Engineer: The target is a VOC family virulence protein from a Gammaproteobacteria bacterium: MSLKDIDHVAIPIEHVDELLTFYEELGFRLNRDHAPNFYSVHLGDTKINFHAPSVWMSDRFTLRARDATPGCGDFCVVWEGTQDQLHGMLNQNKVPIVEGPVERDGAMAGGRRGMSTYVRDPDGNLIEFIRY

The starting nanobody is: QVQLVESGGGVVQAGGSLRLSCAASGSTFSENVMAWYRQAPGNVRRLVAAISSSGGRTNYEDSVRGRFTISRDNAENTVSLQMNSLKPEDTAIYYCNVFLISSDMRYWSNSWGQGTQVTVSS

The predicted pose of the binder on its target:
Amino acid sequence: MSLKDIDHVAIPIEHVDELLTFYEELGFRLNRDHAPNFYSVHLGDTKINFHAPSVWMSDRFTLRARDATPGCGDFCVVWEGTQDQLHGMLNQNKVPIVEGPVERDGAMAGGRRGMSTYVRDPDGNLIEFIRY
Amino acid sequence: QVQLVESGGGVVQAGGSLRLSCAASGSTFSENVMAWYRQAPGNVRRLVAAISSSGGRTNYEDSVRGRFTISRDNAENTVSLQMNSLKPEDTAIYYCNVFLISSDMRYWSNSWGQGTQVTVSS
Repeated sequence: MSLKDIDHVAIPIEHVDELLTFYEELGFRLNRDHAPNFYSVHLGDTKINFHAPSVWMSDRFTLRARDATPGCGDFCVVWEGTQDQLHGMLNQNKVPIVEGPVERDGAMAGGRRGMSTYVRDPDGNLIEFIRY
Repeated sequence: QVQLVESGGGVVQAGGSLRLSCAASGSTFSENVMAWYRQAPGNVRRLVAAISSSGGRTNYEDSVRGRFTISRDNAENTVSLQMNSLKPEDTAIYYCNVFLISSDMRYWSNSWGQGTQVTVSS
């Protein structure tokens, strides 16, 4: 098979500075090299690309998800710590928990179940932390 | 190639109003998103407001929503920012911006005006 991994995903964003701070505080590595139009937040060998309003409001920038609007993101990342450490990190950053911990089917080892905790970022995107 | 010239900045008392204007010259103004950014001392340039090419869609930074209005006149190649209920926190250099993308989407760039100072005193 010639495919390997998801290299990146992309979403439009509205609350630019708040969103960048949110992801940086959660442990993502921020890239601003193409500010103020494009940003990315990196985790492991993957990233989430952010399209600022100047980009996603453009009728000329068509190489993006059709009809995507801020708040459309739904991502899951692996938390390698304990649940108590996760709750501590979220509480320290004043991030409310929307749901969890609950069991969910994850991707690791071909679909093992994990324990998931859900939050929302400043644009309302859904962020899931799964523990195995 | 697009050139942008801002006007309308100045000193105003808190609670007052200013109207910023940006005249664009050169290519396809009516096909591009236009925006206003601002930069306070010691900070990065931050988006204030953006307006789609047709004027049908707008985006505002939360701190200015309800107080500032972006508009455009494609016949005159101008974009404006009406700034009402000004606060000292609005003090900054305001920049007009256009996001330019090539027809094949291989290249993109920004064009910026020189900036106009807005100072809000109490």

How does it sit?

Analyst: With each chain numbered sequentially, CDR3 lays Phe99, Ile101, Met105 and Trp108 over a patch around the target's Phe38 and Phe61. CDR2 covers target Met57, and Glu31 in CDR1 pairs with target Arg60. The framework rests on target Pro36 and Pro53, with salt bridges to Glu14 and Asp17. All structures and outcomes here are computed, and none has been measured experimentally.

Engineer: What does I101D+W108S+N110Y in CDR3 do?

Analyst: Predicted affinity is far lower. In the parent, Ile101 lies against target Arg60 and Phe61, Trp108 covers His34 and Phe38, and Asn110 hydrogen-bonds to Asn37. The mutant has no reliable pose, though making two hydrophobic side chains small and polar plausibly undermines that patch.

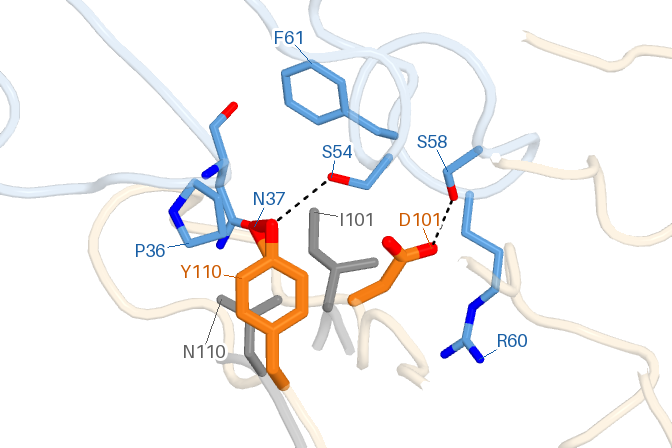
I101D and N110Y near target Asn37, Arg60 and Phe61, with old side chains gray, new ones orange and target residues blue. Only one of the repeated predictions is pictured each time, with dashes for its possible hydrogen bonds; the text follows the consensus of the predictions, so the two can differ.

Engineer: And E31Y+W108Y?

Analyst: Predicted affinity is about the same, so the parent stays. Tyr31 trades the salt bridge to target Arg60 for packing against it. Tyr108 keeps target Phe38 and exchanges His34 and Asn37 for Phe61, suggesting another aromatic ring can serve.

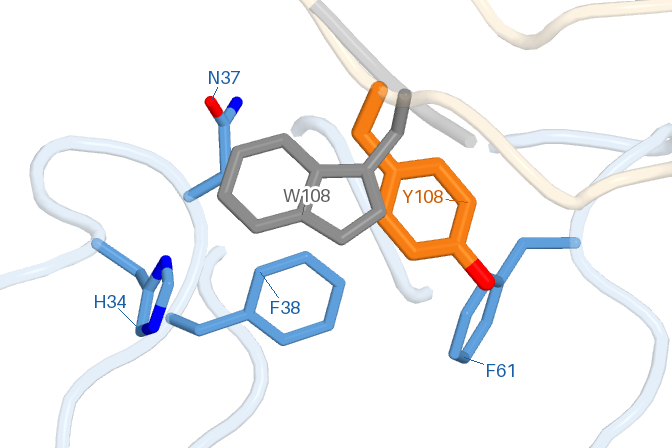
W108Y beside target His34, Asn37, Phe38 and Phe61.

Engineer: What about N32W+A50F+F99L, one replacement in each CDR?

Analyst: It gives much lower predicted affinity. Asn32 only grazes target Arg60, Ala50 meets Met57, and Phe99 spans the target's Asn37, Phe38, Ser54 and Val55. The mutant cannot be placed confidently, so crowding by the new rings is only a guess.

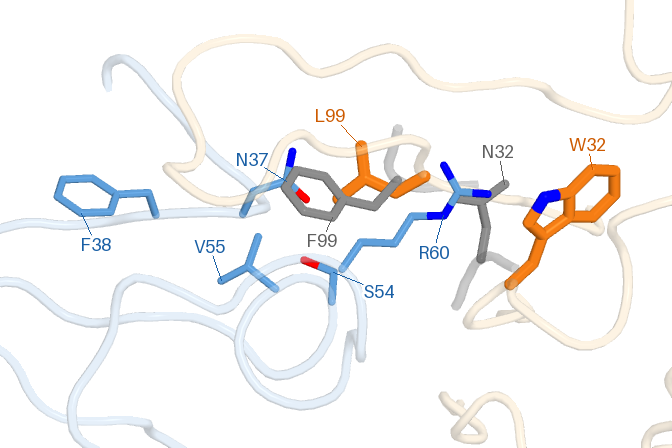
F99L and N32W with target Asn37, Phe38, Val55 and Arg60.

Engineer: How does T58M+F99I+S103W fare?

Analyst: Predicted affinity is lower. Ile99 misses target Phe38 and Val55, which the phenyl ring reaches, and Ile101 loses target Phe61. Trp103 gains target Arg60, while position 58 in CDR2 stays peripheral. The shorter reach at 99 may be the cost.

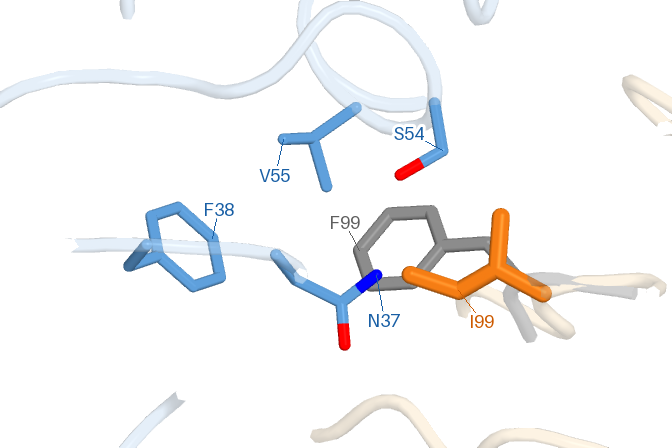
F99I against target Asn37, Phe38, Ser54 and Val55.

Engineer: And S103P+D104T in CDR3?

Analyst: Predicted affinity is higher, and this mutant becomes the parent. Where Ser103 merely brushes target Arg60, Pro103 forms main-chain hydrogen bonds with target Thr62 and Leu63. Thr104 leans on that leucine, whereas Asp104 has no lasting partner. The pair may shape the loop for backbone pairing, though neither replacement is isolated.

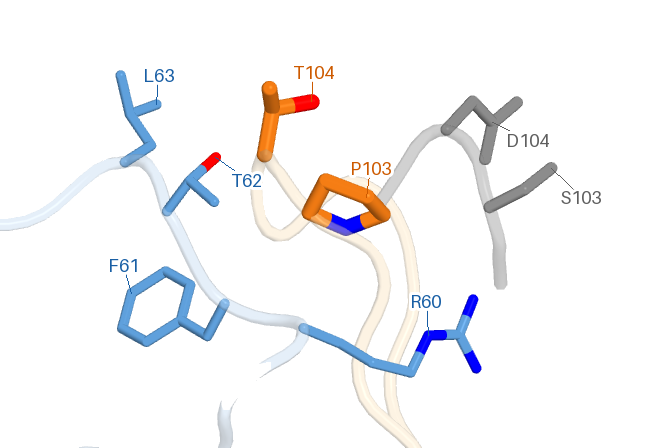
S103P and D104T near target Thr62 and Leu63, with the old binder laid onto the new pose.

Engineer: What comes of M34A+R57K+T58I?

Analyst: It has higher predicted affinity, and all three carry forward. In CDR2, Lys57 settles on target Met57, which the parent's arginine only skims. Position 58 stays marginal, and 34 in CDR1 has no stable contact either way. Elsewhere, binder Ser54 gains hydrogen bonds to target Asp59, and binder Asn59 to target Glu14, so CDR2 may be seated better.

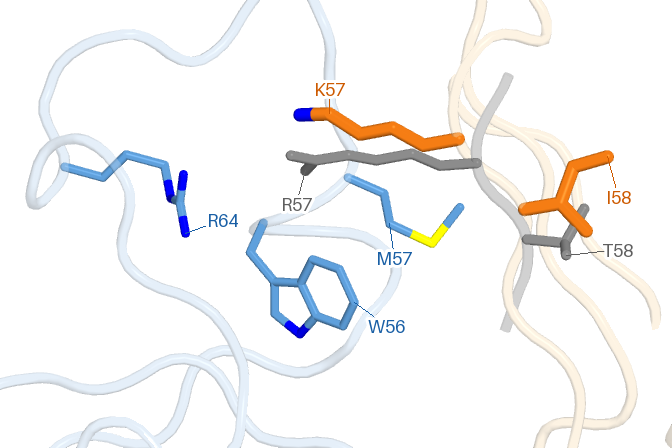
R57K and T58I beside target Trp56, Met57 and Arg64.

Engineer: And S54N+S102T+M105L?

Analyst: Predicted affinity is essentially unchanged, and the parent is kept. Binder Asn54 drops the hydrogen bonds to target Asp59, Thr102 remains at the edge, and Leu105 holds target Phe38 but not Phe61. Val33 regains target Met57, perhaps compensating.

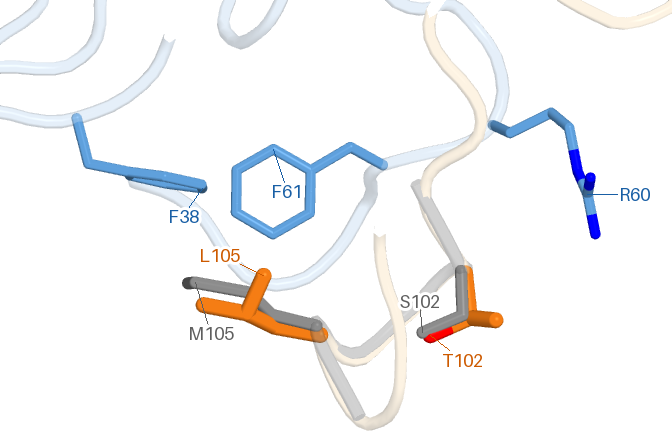
M105L and S102T near target Phe38, Arg60 and Phe61.

Engineer: What about V33P+T104N+Y107W?

Analyst: It leaves predicted affinity level, so nothing carries forward. Pro33 in CDR1 keeps valine's contacts with target Ser54 and Ser58 and adds Met57. Against that, Asn104 scarcely reaches target Leu63, and CDR2 loses its bonds to Asp59. Position 107 hardly participates either way.

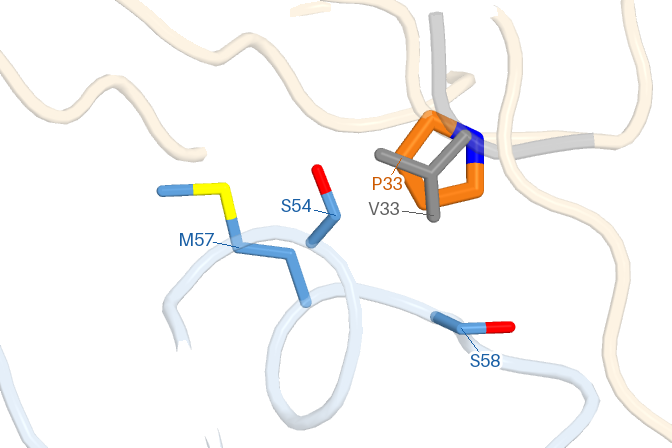
V33P against target Ser54, Met57 and Ser58.

Engineer: How does E31D+N59W+I101L compare?

Analyst: Its predicted affinity is lower. Asp31 retains the salt bridge to target Arg60, Leu101 adds contacts with that arginine, and Trp59 in CDR2 adds packing on target Glu14 and Trp56. Binder Ser54 loses target Asp59, but that also happens in neutral mutants, so the contacts leave this unexplained.

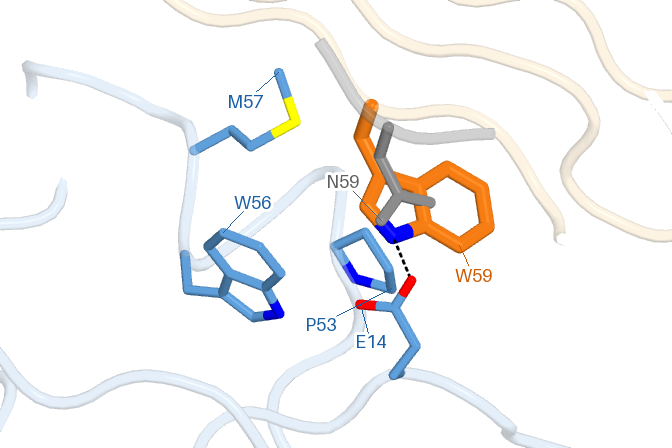
N59W among target Glu14, Pro53, Trp56 and Met57.

Engineer: And S54T+P103G?

Analyst: Predicted affinity comes out lower. Gly103 lacks the backbone bonds to target Thr62 and Leu63, and binder Thr54 no longer bonds to target Asp59. Glycine may leave CDR3 too flexible to hold its pairing.

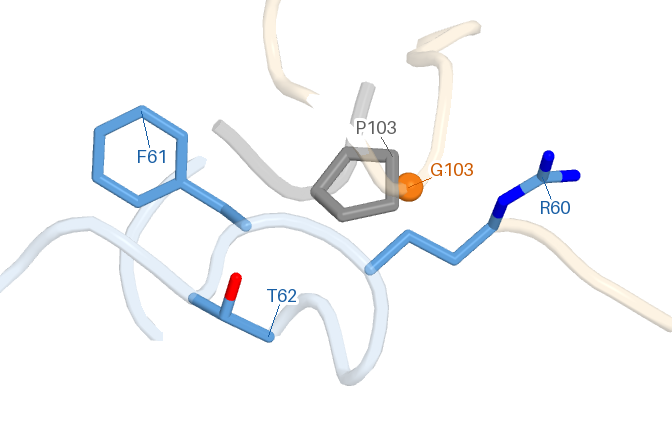
P103G near target Arg60, Phe61 and Thr62.

Engineer: What does S102I+T104G do?

Analyst: It lowers predicted affinity. Gly104 has no side chain to rest on target Leu63, and Ile102 loses serine's faint contact with Arg60 and Phe61. CDR2 also releases target Asp59. Added loop flexibility is again a possible cause.

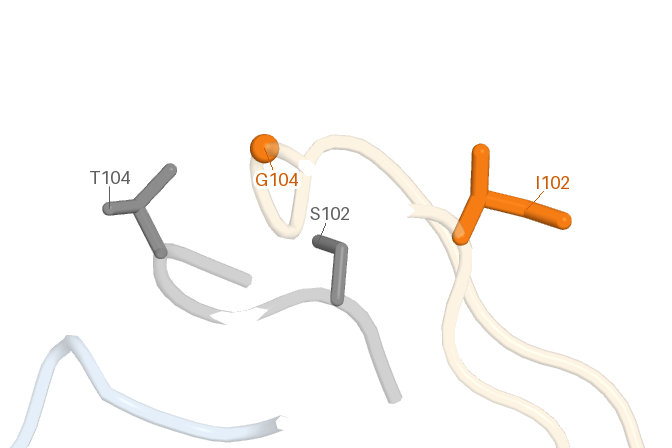
T104G and S102I, with the old binder laid onto the new pose and no target residue close enough to draw.

Engineer: And F99Y+P103G?

Analyst: Here predicted affinity is far lower. Tyr99 touches the same target residues as phenylalanine, Asn37, Ser54 and Val55, while Gly103 again forfeits the backbone pairing and CDR2 sheds hydrogen bonds. The extra hydroxyl may fit poorly, though the contacts do not show it.

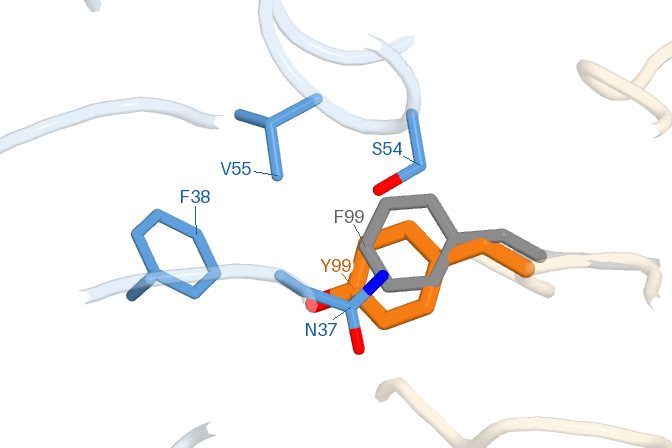
F99Y beside target Asn37, Phe38, Ser54 and Val55.

Engineer: How about A50V+L100Y+I101Y?

Analyst: The mutant has lower predicted affinity. Val50 still meets target Met57, but neither tyrosine engages steadily, whereas Leu100 and Ile101 lie on target Arg60 and Phe61. The larger, more polar rings may not suit this stretch of CDR3.

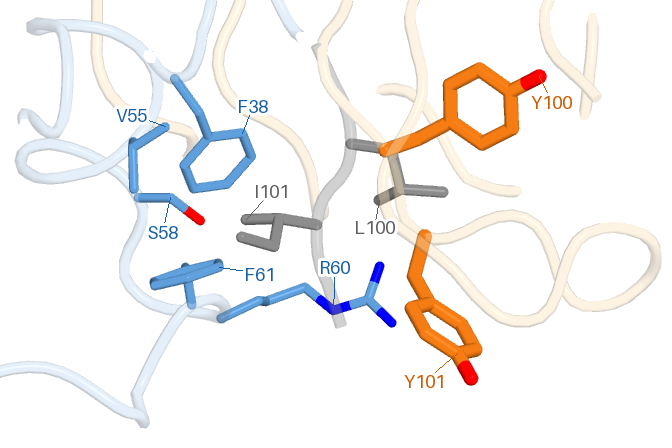
I101Y and L100Y near target Phe38, Arg60 and Phe61.

Engineer: And V33F+Y107N+N110E?

Analyst: Predicted affinity is much lower. Phe33 shifts from target Ser58 toward Pro53 and Met57, and binder Asn59 loses that proline, which suggests crowding. Glu110 keeps the hydrogen bond to target Asn37 but brings a charge, and Asn107 loses only a glancing contact.

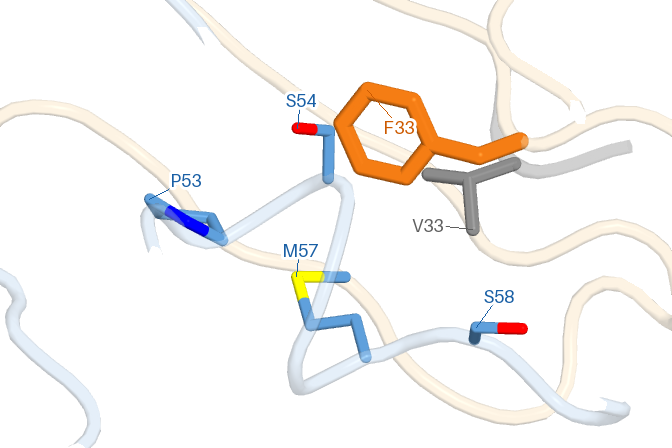
V33F among target Pro53, Ser54, Met57 and Ser58.

Engineer: What happens with K57L+P103R+W108F?

Analyst: Predicted affinity holds about steady, and the parent remains. Leu57 still covers target Met57, and Phe108 keeps His34 and Phe38. Arg103 preserves the main-chain pairing with target Thr62 and Leu63, so that pairing does not require proline.

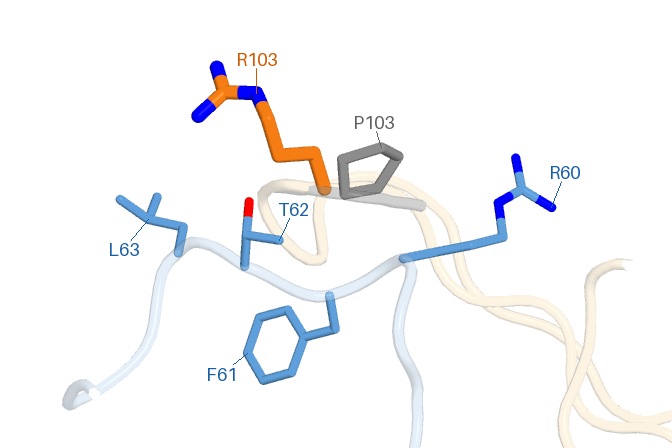
P103R alongside target Arg60, Phe61, Thr62 and Leu63.

Engineer: And S52Y+I101F?

Analyst: Predicted affinity is sharply lower. Tyr52 in CDR2 turns serine's light touch into packing on target Met57, Ser58 and Asp59, and Phe101 adds Arg60 to Phe61. Yet binder Ser53 and Ser54 lose bonds to target Asp59, and Arg65 loses its salt bridge to target Glu14. The added bulk may displace the binder.

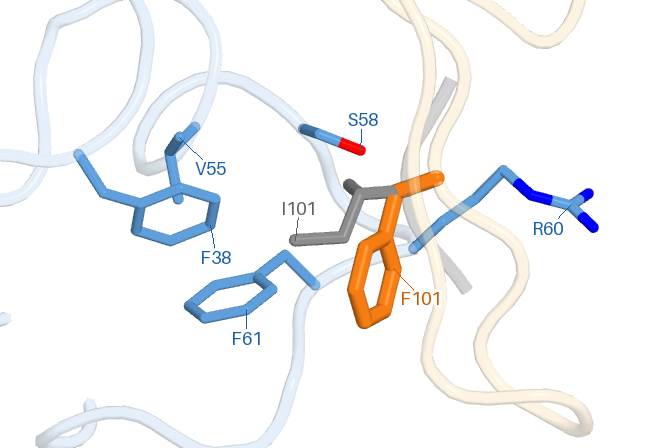
I101F near target Phe38, Arg60 and Phe61.

Engineer: What about E31N+F99Y?

Analyst: That gives lower predicted affinity. Neutral Asn31 cannot form the salt bridge to target Arg60, although Tyr31 also gives it up in a mutant that holds level. Tyr99 keeps its neighbours, but Trp108 comes away from target His34 and Phe38, so the hydroxyl may disturb the aromatic patch.

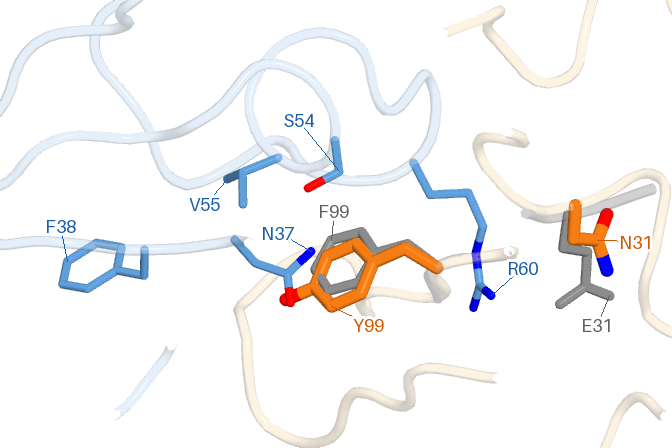
F99Y and E31N with target Asn37, Phe38, Val55 and Arg60.

Engineer: Which design is best overall?

Analyst: The one carrying M34A+R57K+T58I+S103P+D104T, with a confidently modelled interface and far higher predicted affinity than the start: QVQLVESGGGVVQAGGSLRLSCAASGSTFSENVAAWYRQAPGNVRRLVAAISSSGGKINYEDSVRGRFTISRDNAENTVSLQMNSLKPEDTAIYYCNVFLISPTMRYWSNSWGQGTQVTVSS

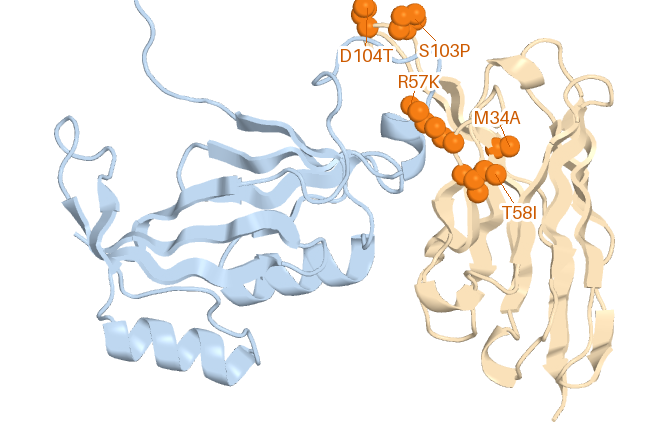
The final complex, with the target pale blue, the binder pale orange and side chains that differ from the start as orange spheres.

Engineer: So what does this target want from a binder?

Analyst: The predictions favor a hydrophobic CDR3 around target Phe38, Val55 and Phe61, with phenylalanine at 99, aliphatic side chains at 100, 101 and 105, and an aromatic ring at 108. They also favor backbone pairing with target Thr62 and Leu63, seen with proline or arginine at 103 beside Thr104.

In CDR2, Ala50 and a lysine or leucine at 57 offer nonpolar surface to target Met57. Small polar residues bond to target Asp59 and Glu14, though some mutants lose those bonds at no net cost. Binder Glu31, Arg46 and Arg65 complement the surrounding charges.

The predictions disfavor glycine at 103 or 104, replacing Phe99 or Ile101, and large rings at 33, 50, 52 or 59. Those replacements all come in combinations, so individual blame is uncertain, but more contacts alone do not mean higher predicted affinity.